User: An arginine on a helix of my target, a DUF2621 family protein from Terriglobia, lies against the CDR-L3 loop of my antibody Fv.

The target sequence is: MNWNDAAEDFLNQLLAETPRPVREQTEARLRSTAEMIAEDDGHSRVGVETVIAAWVRNTPETLRPELRHQMERLGLDPRQYRHLLD

The starting design is: VH: EVQLVQSGAEVKKPGASVKVSCKASGYTSTFPPTHWVRQAPGQGLEWIGGIFKFNGRAIYRRKFQGRVTMTADTSTSTVYMELSSLRSEDTAVYYCARRDRDNGHYWGQGTLVTVSS VL: DVQVTQSPSSLSASVGDRVTITCRSSQSFLVLMGIGDLSWYLHKPGKAPQLLIYEASFRASGVPDRFSGSGSGTDFTLTISSLQPEDFATYYCMQSFLSQITFGQGTKVEIK

Here is the predicted structure of the unmutated complex.
């Protein structure tokens, strides 16, 4: 499945913040989850919002309260993604 | 290999603005965020802010909020930092920097900005 | 915002000395997806900063093994086991937390 350039850039930004021992596994999980979400939503390409959705889905329950703060630090506006955060 | 090449030294008067460029060259399939850091004479390194390529948004250290603007031109792989309302305290060497997903840390050569009357 | 406090602010040492520099973060360093990184840099006037240690304890490529990093949570240490003439410089810790960067104040290592 093809990915938008912005989606690749954002994924790589997340992976730069990911500890090296788990980075490759985290990339594979995020890519797989994002492609599954895009396919289920009927999209032909993976976009930034799909990567954000995959990131949220793969965030451990104990870290979910931090997601709004993390989005702000990563250059996202959490108000635009409230539907992903509950 | 990735290189960050910055624009040349600038001399400005107080109250003016300066715009420093940072051009990336070399092979890469990724565009990590570009950070700007400065060092004034006799001072430590100070983070100014960073700009994200994926959405074009910037975040700025609170101290610089309202005086700094960061922009990107993806067609030329160039990022800009503009600092306005310059004061003598803004005299510093300004660096752009990137950190990629594979622990590559890249720094520009530095741009001396001198603010003097 | 994360604050990073480095000590000492300066020190005098001789070639061959063991040097220890500490860095304390106001927030705990968390090692999870999307979590920050504690790095150590060497900086000499007129040159770009040089990365020494990333993720608290990993030496960057080409960095001699006399440089080592340790620590976790809020407290981190850079150790130079046997100071060499080229090591007289200013050292910075840097915390990157979710793409926001904070530098310590720096430690100037001077020849005694």
């Amino acid at each position: 499945m093809n990915w938008n350039d912005a989606a690749e850039d954002f994924l790589n930004q997340l992976l730069a913040e990911t500890p090296r021992p788990v980075r490759e596994q985290t990339e594979a999980r995020l890519r797989s989850t994002a492609e599954m979400i895009a396919e289920d939503d009927g999209h032909s390409r993976v976009g930034v919002e799909t990567v954000i959705a995959a990131w949220v889905r793969n965030t451990p329950e104990t870290l979910r309260p931090e997601l709004r703060h993390q989005m702000e630090r990563l250059g996202l506006d959490p108000r635009q993604y409230r539907h992903l955060l509950d | 290999e990735v290189q960050l090449v910055q624009s040349g030294a600038e001399v400005k008067k107080p109250g003016a603005s300066v715009k420093v460029s940072c051009k990336a060259s070399g092979y890469t399939s990724t565009f990590p965020p570009t950070h700007w850091v400065r060092q004034a004479p006799g001072q430590g390194l100070e983070w100014i802010g960073g700009i994200f390529k994926f959405n074009g948004r910037a975040i700025y250290r609170r101290k610089f909020q309202g005086r700094v603007t960061m922009t990107a031109d993806t067609s030329t792989s160039t990022v800009y930092m503009e600092l306005s309302s310059l004061r003598s305290e803004d005299t510093a060497v300004y660096y752009c920097a990137r950190r990629d997903r594979d622990n590559g840390h890249y720094w520009g050569q530095g741009t001396l900005v001198t603010v003097s009357s | 915002d994360v604050q990073v406090t480095q000590s000492p602010s300066s020190l005098s040492a001789s070639v061959g000395d063991r040097v220890t520099i500490t860095c304390r973060s106001s927030q705990s360093f968390l090692v999870l997806m999307g979590i920050g990184d504690l790095s150590w840099y060497l900086h000499k006037p007129g040159k770009a900063p040089q990365l020494l240690i990333y993720e608290a304890s990993f030496r960057a490529s080409g960095v001699p093994d006399r440089f080592s990093g340790s620590g976790s949570g809020t407290d981190f240490t850079l150790t130079i086991s046997s100071l060499q003439p080229e090591d007289f410089a200013t050292y910075y810790c840097m915390q990157s937390f979710l793409s926001q960067i904070t530098f310590g104040q720096g430690t100037k290592v001077e020849i005694k």

What happens with heavy-chain Phe52Tyr and light-chain Gln100Asp?

Expert: The pair is computed to be strongly unfavorable. Every structure and outcome here comes from comparing predicted complexes, not from measurement, and numbering is sequential along each chain.

Heavy-chain Phe52, in CDR-H2, rests against target Gln13, Leu74 and Gly75, while light-chain Gln100 hydrogen-bonds to that arginine, Arg73. The variant cannot be placed reliably, so its contacts offer no explanation. The starting design remains the current lead.

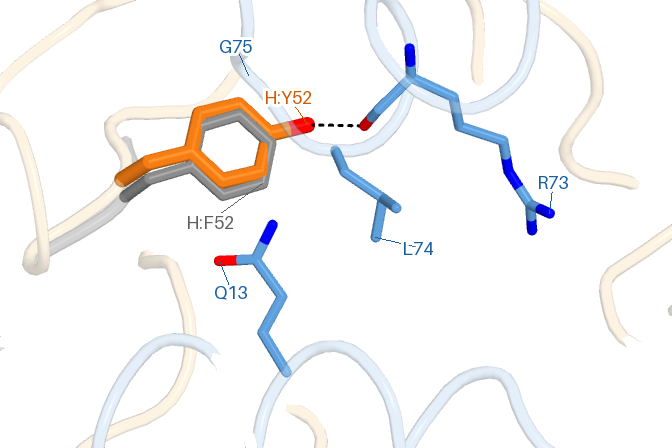
Heavy-chain Phe52Tyr is shown with the old side chain gray, the new one orange, and target Gln13, Arg73, Leu74 and Gly75 blue. Only one of the repeated predictions is pictured each time, with dashes for its possible hydrogen bonds; only those that persist from model to model count as bonds in the text.

User: What about light-chain Met33Asn and Ser99Glu?

Expert: They are predicted to diminish binding and are dropped. In CDR-L1, Asn33 loses methionine's contact with target Thr26. In CDR-L3, Glu99 keeps a backbone hydrogen bond to target Glu17 but brings a negative charge close to it, which probably causes repulsion.

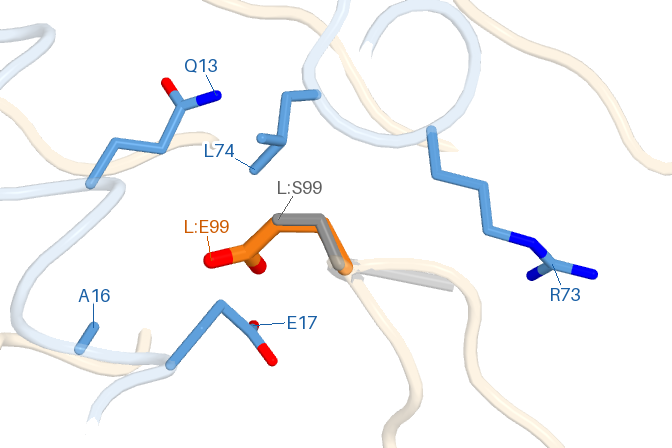
Light-chain Ser99Glu appears with target Ala16, Glu17 and Arg73.

User: And light-chain Val31Asn with Leu32Ile?

Expert: This variant is predicted to bind more tightly and becomes the current lead. Both CDR-L1 positions previously made little contact. Asn31 now hydrogen-bonds to the backbone of target Glu17 and, through its own backbone, to target Gln70. Ile32 settles against target Leu14 and Trp55. Either the polar anchoring or the hydrophobic packing could explain the gain.

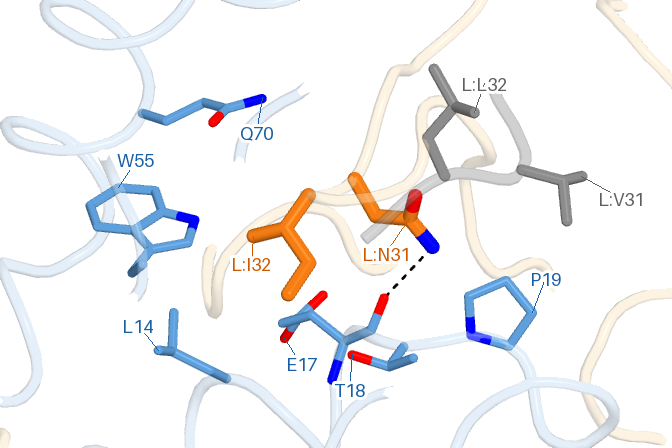
Light-chain Val31Asn and Leu32Ile appear with target Leu14, Glu17, Trp55 and Gln70, the old binder overlaid on the new pose.

User: How do heavy-chain Arg99Gln and light-chain Ser99Arg and Gln100Pro fare?

Expert: The predicted effect is positive, and all three carry forward. Heavy-chain Gln99, in CDR-H3, gives up a salt bridge to target Glu17 but keeps the hydrogen bond to the backbone of target Ala16. Light-chain Arg99 trades a backbone bond to Glu17 for a salt bridge with target Glu72, while Pro100 lets go of target Arg73. The binder also shifts, bringing light-chain Ile35 against target Glu17, Gln70 and Leu74, so the benefit may lie in the overall fit.

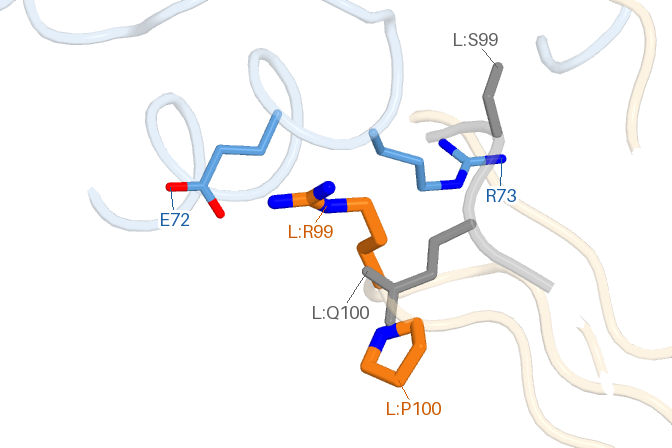
Light-chain Ser99Arg and Gln100Pro appear with target Glu72 and Arg73, the old binder overlaid on the new pose.

User: What comes of heavy-chain Arg101Gly and light-chain Asp37Ser?

Expert: They are predicted to diminish binding sharply, so the current lead stands. Heavy-chain Arg101 reaches from CDR-H3 to hydrogen-bond with target Asn12, lie along Leu15 and Ala16, and form a salt bridge with Glu27. Glycine offers only a backbone bond to Ala16. Since light-chain Asp37 merely grazed target Arg73, losing the long arginine side chain is the likelier cause.

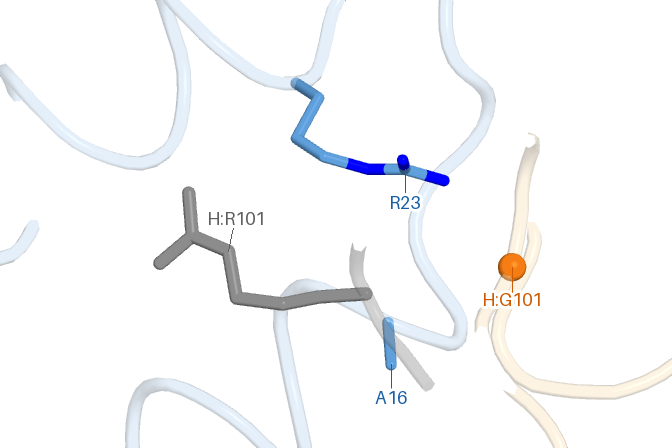
Heavy-chain Arg101Gly appears with target Ala16 and Arg23, the old binder overlaid on the new pose.

User: What about heavy-chain Phe54Tyr with light-chain Gly34Met?

Expert: This round is computed to be unfavorable, and neither is kept. Heavy-chain Phe54 occupies a largely hydrophobic patch that includes target Phe10, Val48 and Leu76. Tyrosine preserves that packing and adds a hydrogen bond to the backbone of target Leu74, while light-chain Met34 gains contact with target Glu66 and Gln70. Those additions do not explain the result, though packing lost elsewhere, on target Ala16 and Pro19, may contribute.

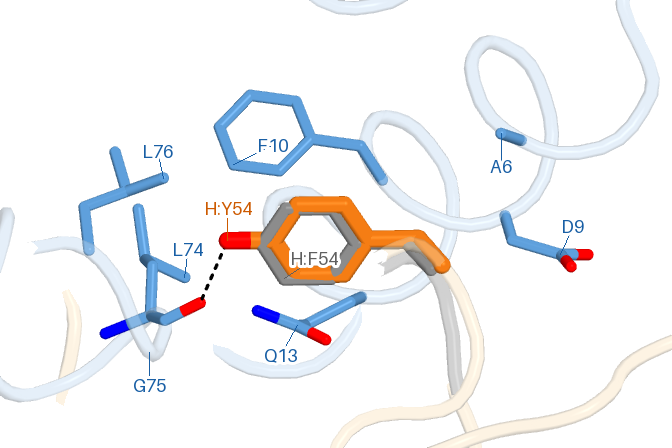
Heavy-chain Phe54Tyr is shown with target Phe10, Gln13, Leu74 and Leu76.

User: And heavy-chain Ser29Lys and Phe52Leu with light-chain Tyr54Trp?

Expert: The predicted effect is strongly negative, leaving the current lead in place. Heavy-chain Ser29 hardly reached the target, but Phe52 lay against target Leu74 and Gly75, and light-chain Tyr54, in the framework, hydrogen-bonded to target Arg20. Replacing either ring could matter, but there is no dependable structure to inspect.

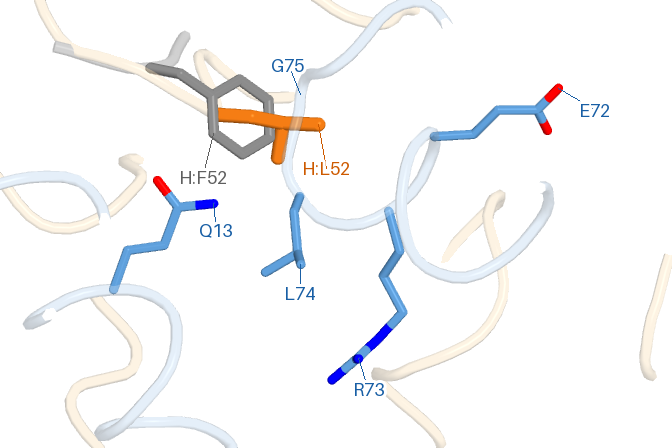
Heavy-chain Phe52Leu appears with target Gln13, Leu74 and Gly75, the variant overlaid on the earlier pose.

User: How about heavy-chain Arg57Tyr and light-chain Met33Ile?

Expert: That design is predicted to bind much more weakly and is set aside. Heavy-chain Arg57, in CDR-H2, hydrogen-bonds to the backbone of target Gly75 and Leu76, whereas tyrosine only leans on Gly75. Light-chain Ile33 also loses most of methionine's contact with target Leu63. Both losses may count.

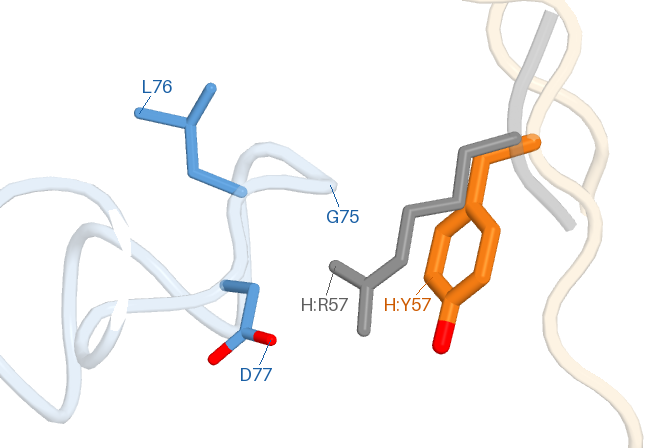
Heavy-chain Arg57Tyr is shown with target Gly75, Leu76 and Asp77.

User: What do light-chain Met33Tyr and Phe58Tyr do?

Expert: They are predicted to boost binding, and both join the current lead. Position 33 leaves target Leu63 for Thr18 and Pro19, and aromatic rings often pack well against proline. Tyr58, in CDR-L2, makes no lasting contact, so Tyr33 is the more plausible contributor, though this round does not isolate it.

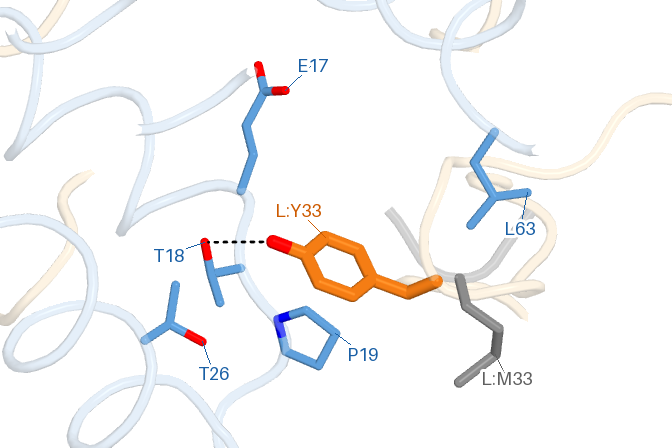
Light-chain Met33Tyr is shown with target Thr18, Pro19 and Leu63.

User: And heavy-chain Arg101Leu with light-chain Ile32Asn?

Expert: The predicted effect is negative, so neither stays. Leucine preserves packing against target Leu15 and Ala16 but cannot make arginine's bonds to target Asn12 and Glu27, suggesting that the charged tip matters too. Light-chain Asn32 keeps contact with target Leu63 but loses Glu66.

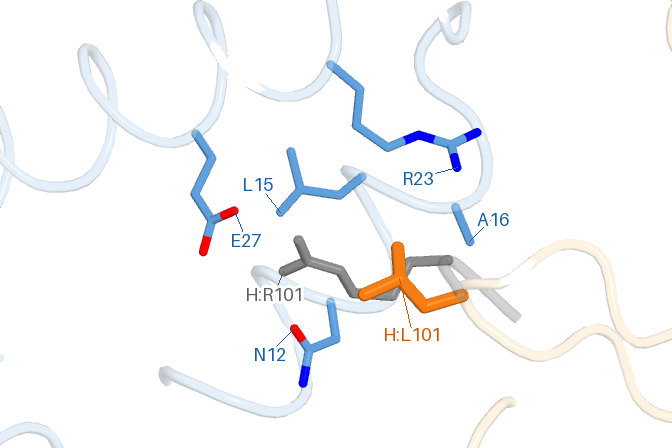
Heavy-chain Arg101Leu is shown with target Asn12, Leu15, Ala16 and Glu27.

User: What about heavy-chain Phe52Ile and Arg57Lys?

Expert: Together they are computed to be highly unfavorable, and the current lead holds. In that lead, Phe52 covers target Arg73, Leu74 and Gly75, while Arg57 bonds to the backbone of Gly75 and Leu76. Changing both may loosen this stretch, but the variant's placement is too uncertain to tell.

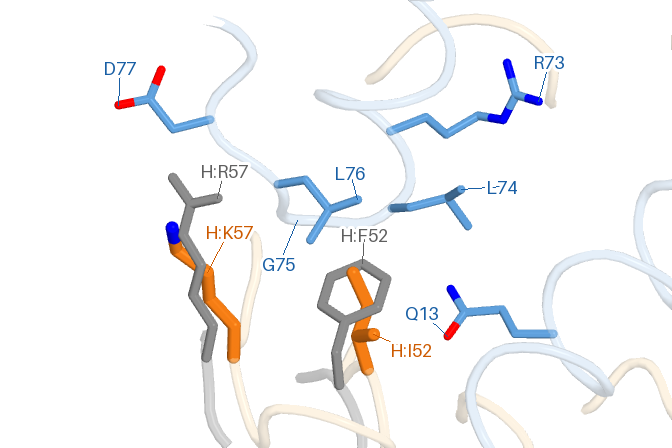
Heavy-chain Phe52Ile and Arg57Lys are shown with target Gln13 and Arg73 through Asp77.

User: How do light-chain Ile32Pro and Arg99Gly fare?

Expert: The predicted effect is about neutral, and the current lead is unchanged. Pro32 loses most of the packing against target Leu63 and Glu66, and Gly99 only brushes target Arg73. New contacts may compensate, including a hydrogen bond from heavy-chain Asn103 to target Arg23.

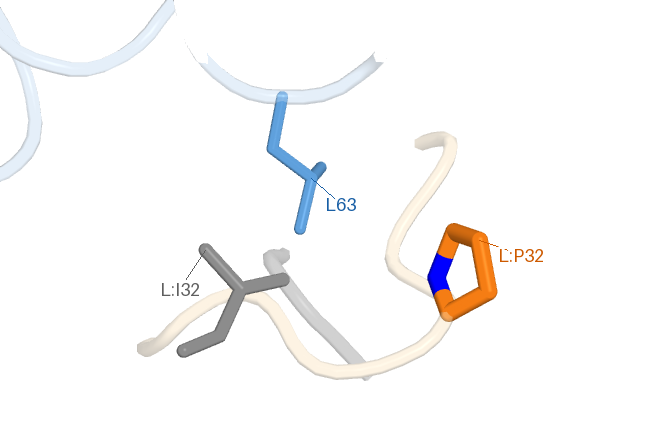
Light-chain Ile32Pro appears with target Leu63, the old binder overlaid on the new pose.

User: And heavy-chain Ser29Pro and Phe52Ile with light-chain Ser96Leu?

Expert: This set is predicted to diminish binding greatly and is discarded. No trustworthy arrangement emerges. Neither serine made much contact, which casts suspicion on losing the ring against target Arg73 through Gly75, although the other substitutions could distort their loops.

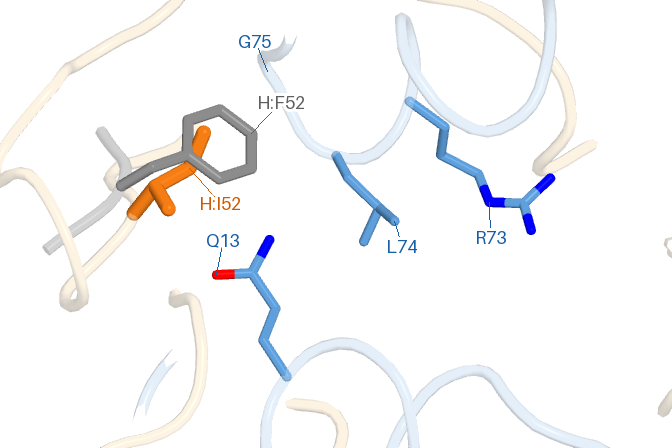
Heavy-chain Phe52Ile is shown with target Gln13, Arg73, Leu74 and Gly75.

User: What comes of heavy-chain Arg57Lys with light-chain Phe97Tyr?

Expert: The pair is computed to be favorable and enters the current lead. Light-chain Tyr97 keeps its backbone bond to target Arg73, rests against His69 and hydrogen-bonds to Glu66, presumably through the added hydroxyl. Light-chain Asp37 also gains a salt bridge with Arg73. These gains seem to outweigh Lys57 losing arginine's contacts. Because lysine is tolerated here, Phe52Ile looks the likelier problem in their earlier pairing.

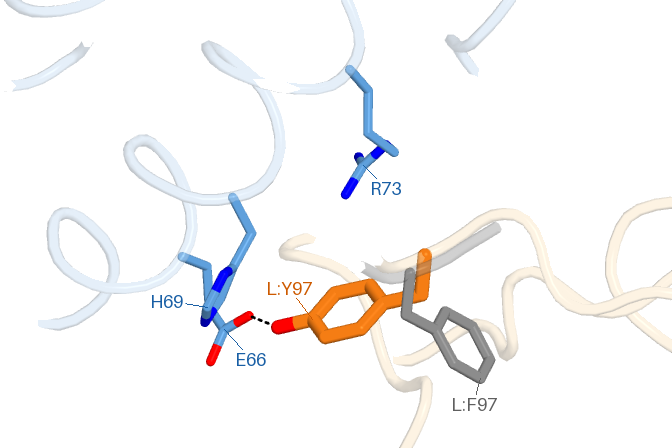
Light-chain Phe97Tyr is shown with target Glu66, His69 and Arg73.

User: What about heavy-chain Phe52Ile with light-chain Leu30Arg?

Expert: The variant is predicted to bind far more weakly and is not kept. Ile52 touches target Leu74 but no longer Arg73 or Gly75, while light-chain position 30 only skims target Glu66 before and after. A branched side chain probably cannot cover the surface that the flat ring does.

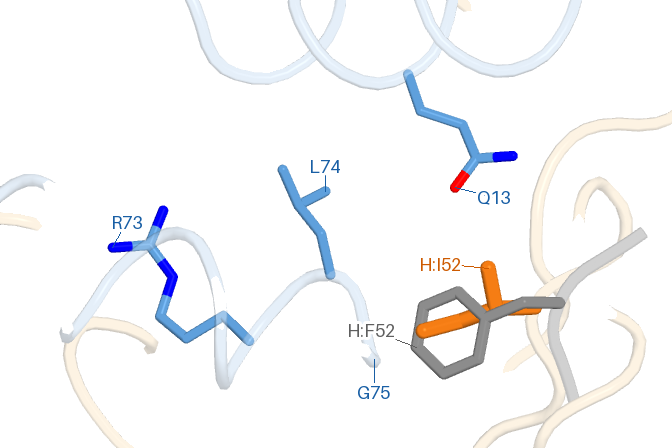
Heavy-chain Phe52Ile appears beside target Gln13, Arg73, Leu74 and Gly75.

User: Which design is best overall?

Expert: The current lead, which is predicted to bind much more tightly than the start. It carries heavy-chain Arg57Lys and Arg99Gln, and light-chain Val31Asn, Leu32Ile, Met33Tyr, Phe58Tyr, Phe97Tyr, Ser99Arg and Gln100Pro.

Its sequence is: VH: EVQLVQSGAEVKKPGASVKVSCKASGYTSTFPPTHWVRQAPGQGLEWIGGIFKFNGKAIYRRKFQGRVTMTADTSTSTVYMELSSLRSEDTAVYYCARQDRDNGHYWGQGTLVTVSS VL: DVQVTQSPSSLSASVGDRVTITCRSSQSFLNIYGIGDLSWYLHKPGKAPQLLIYEASYRASGVPDRFSGSGSGTDFTLTISSLQPEDFATYYCMQSYLRPITFGQGTKVEIK

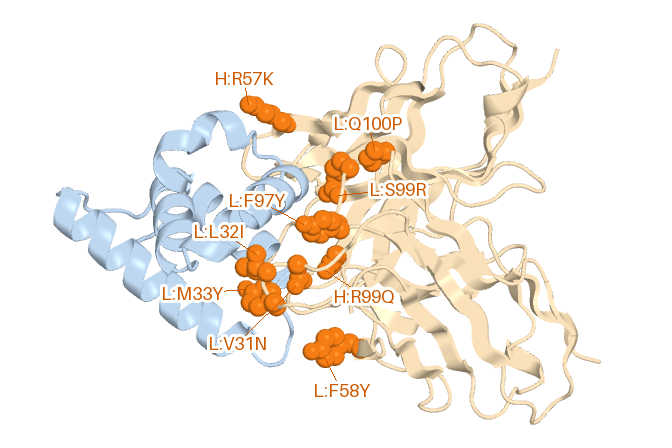
The whole final complex shows the target in pale blue, the binder in pale orange, and side chains that differ from the start as orange spheres.

User: What does this target want from a binder?

Expert: On the heavy chain, the predictions favor Phe52 over target Arg73 through Gly75, Phe54 in the hydrophobic patch around target Phe10, and Arg101 spanning target Asn12 and Glu27. Heavy-chain Lys53 pairs with target Asp9, though no round varies it.

On the light chain, they favor Tyr33 against target Thr18 and Pro19, and Tyr97 bonding to target Glu66, with the acidic Asp37 beside target Arg73.

They disfavor shortening heavy-chain Arg101 or placing an acid near target Glu17. Above all, every design with tyrosine, leucine or isoleucine at heavy-chain position 52 is predicted to bind much more weakly. Because the substitutions always come in groups, each of these preferences remains an inference.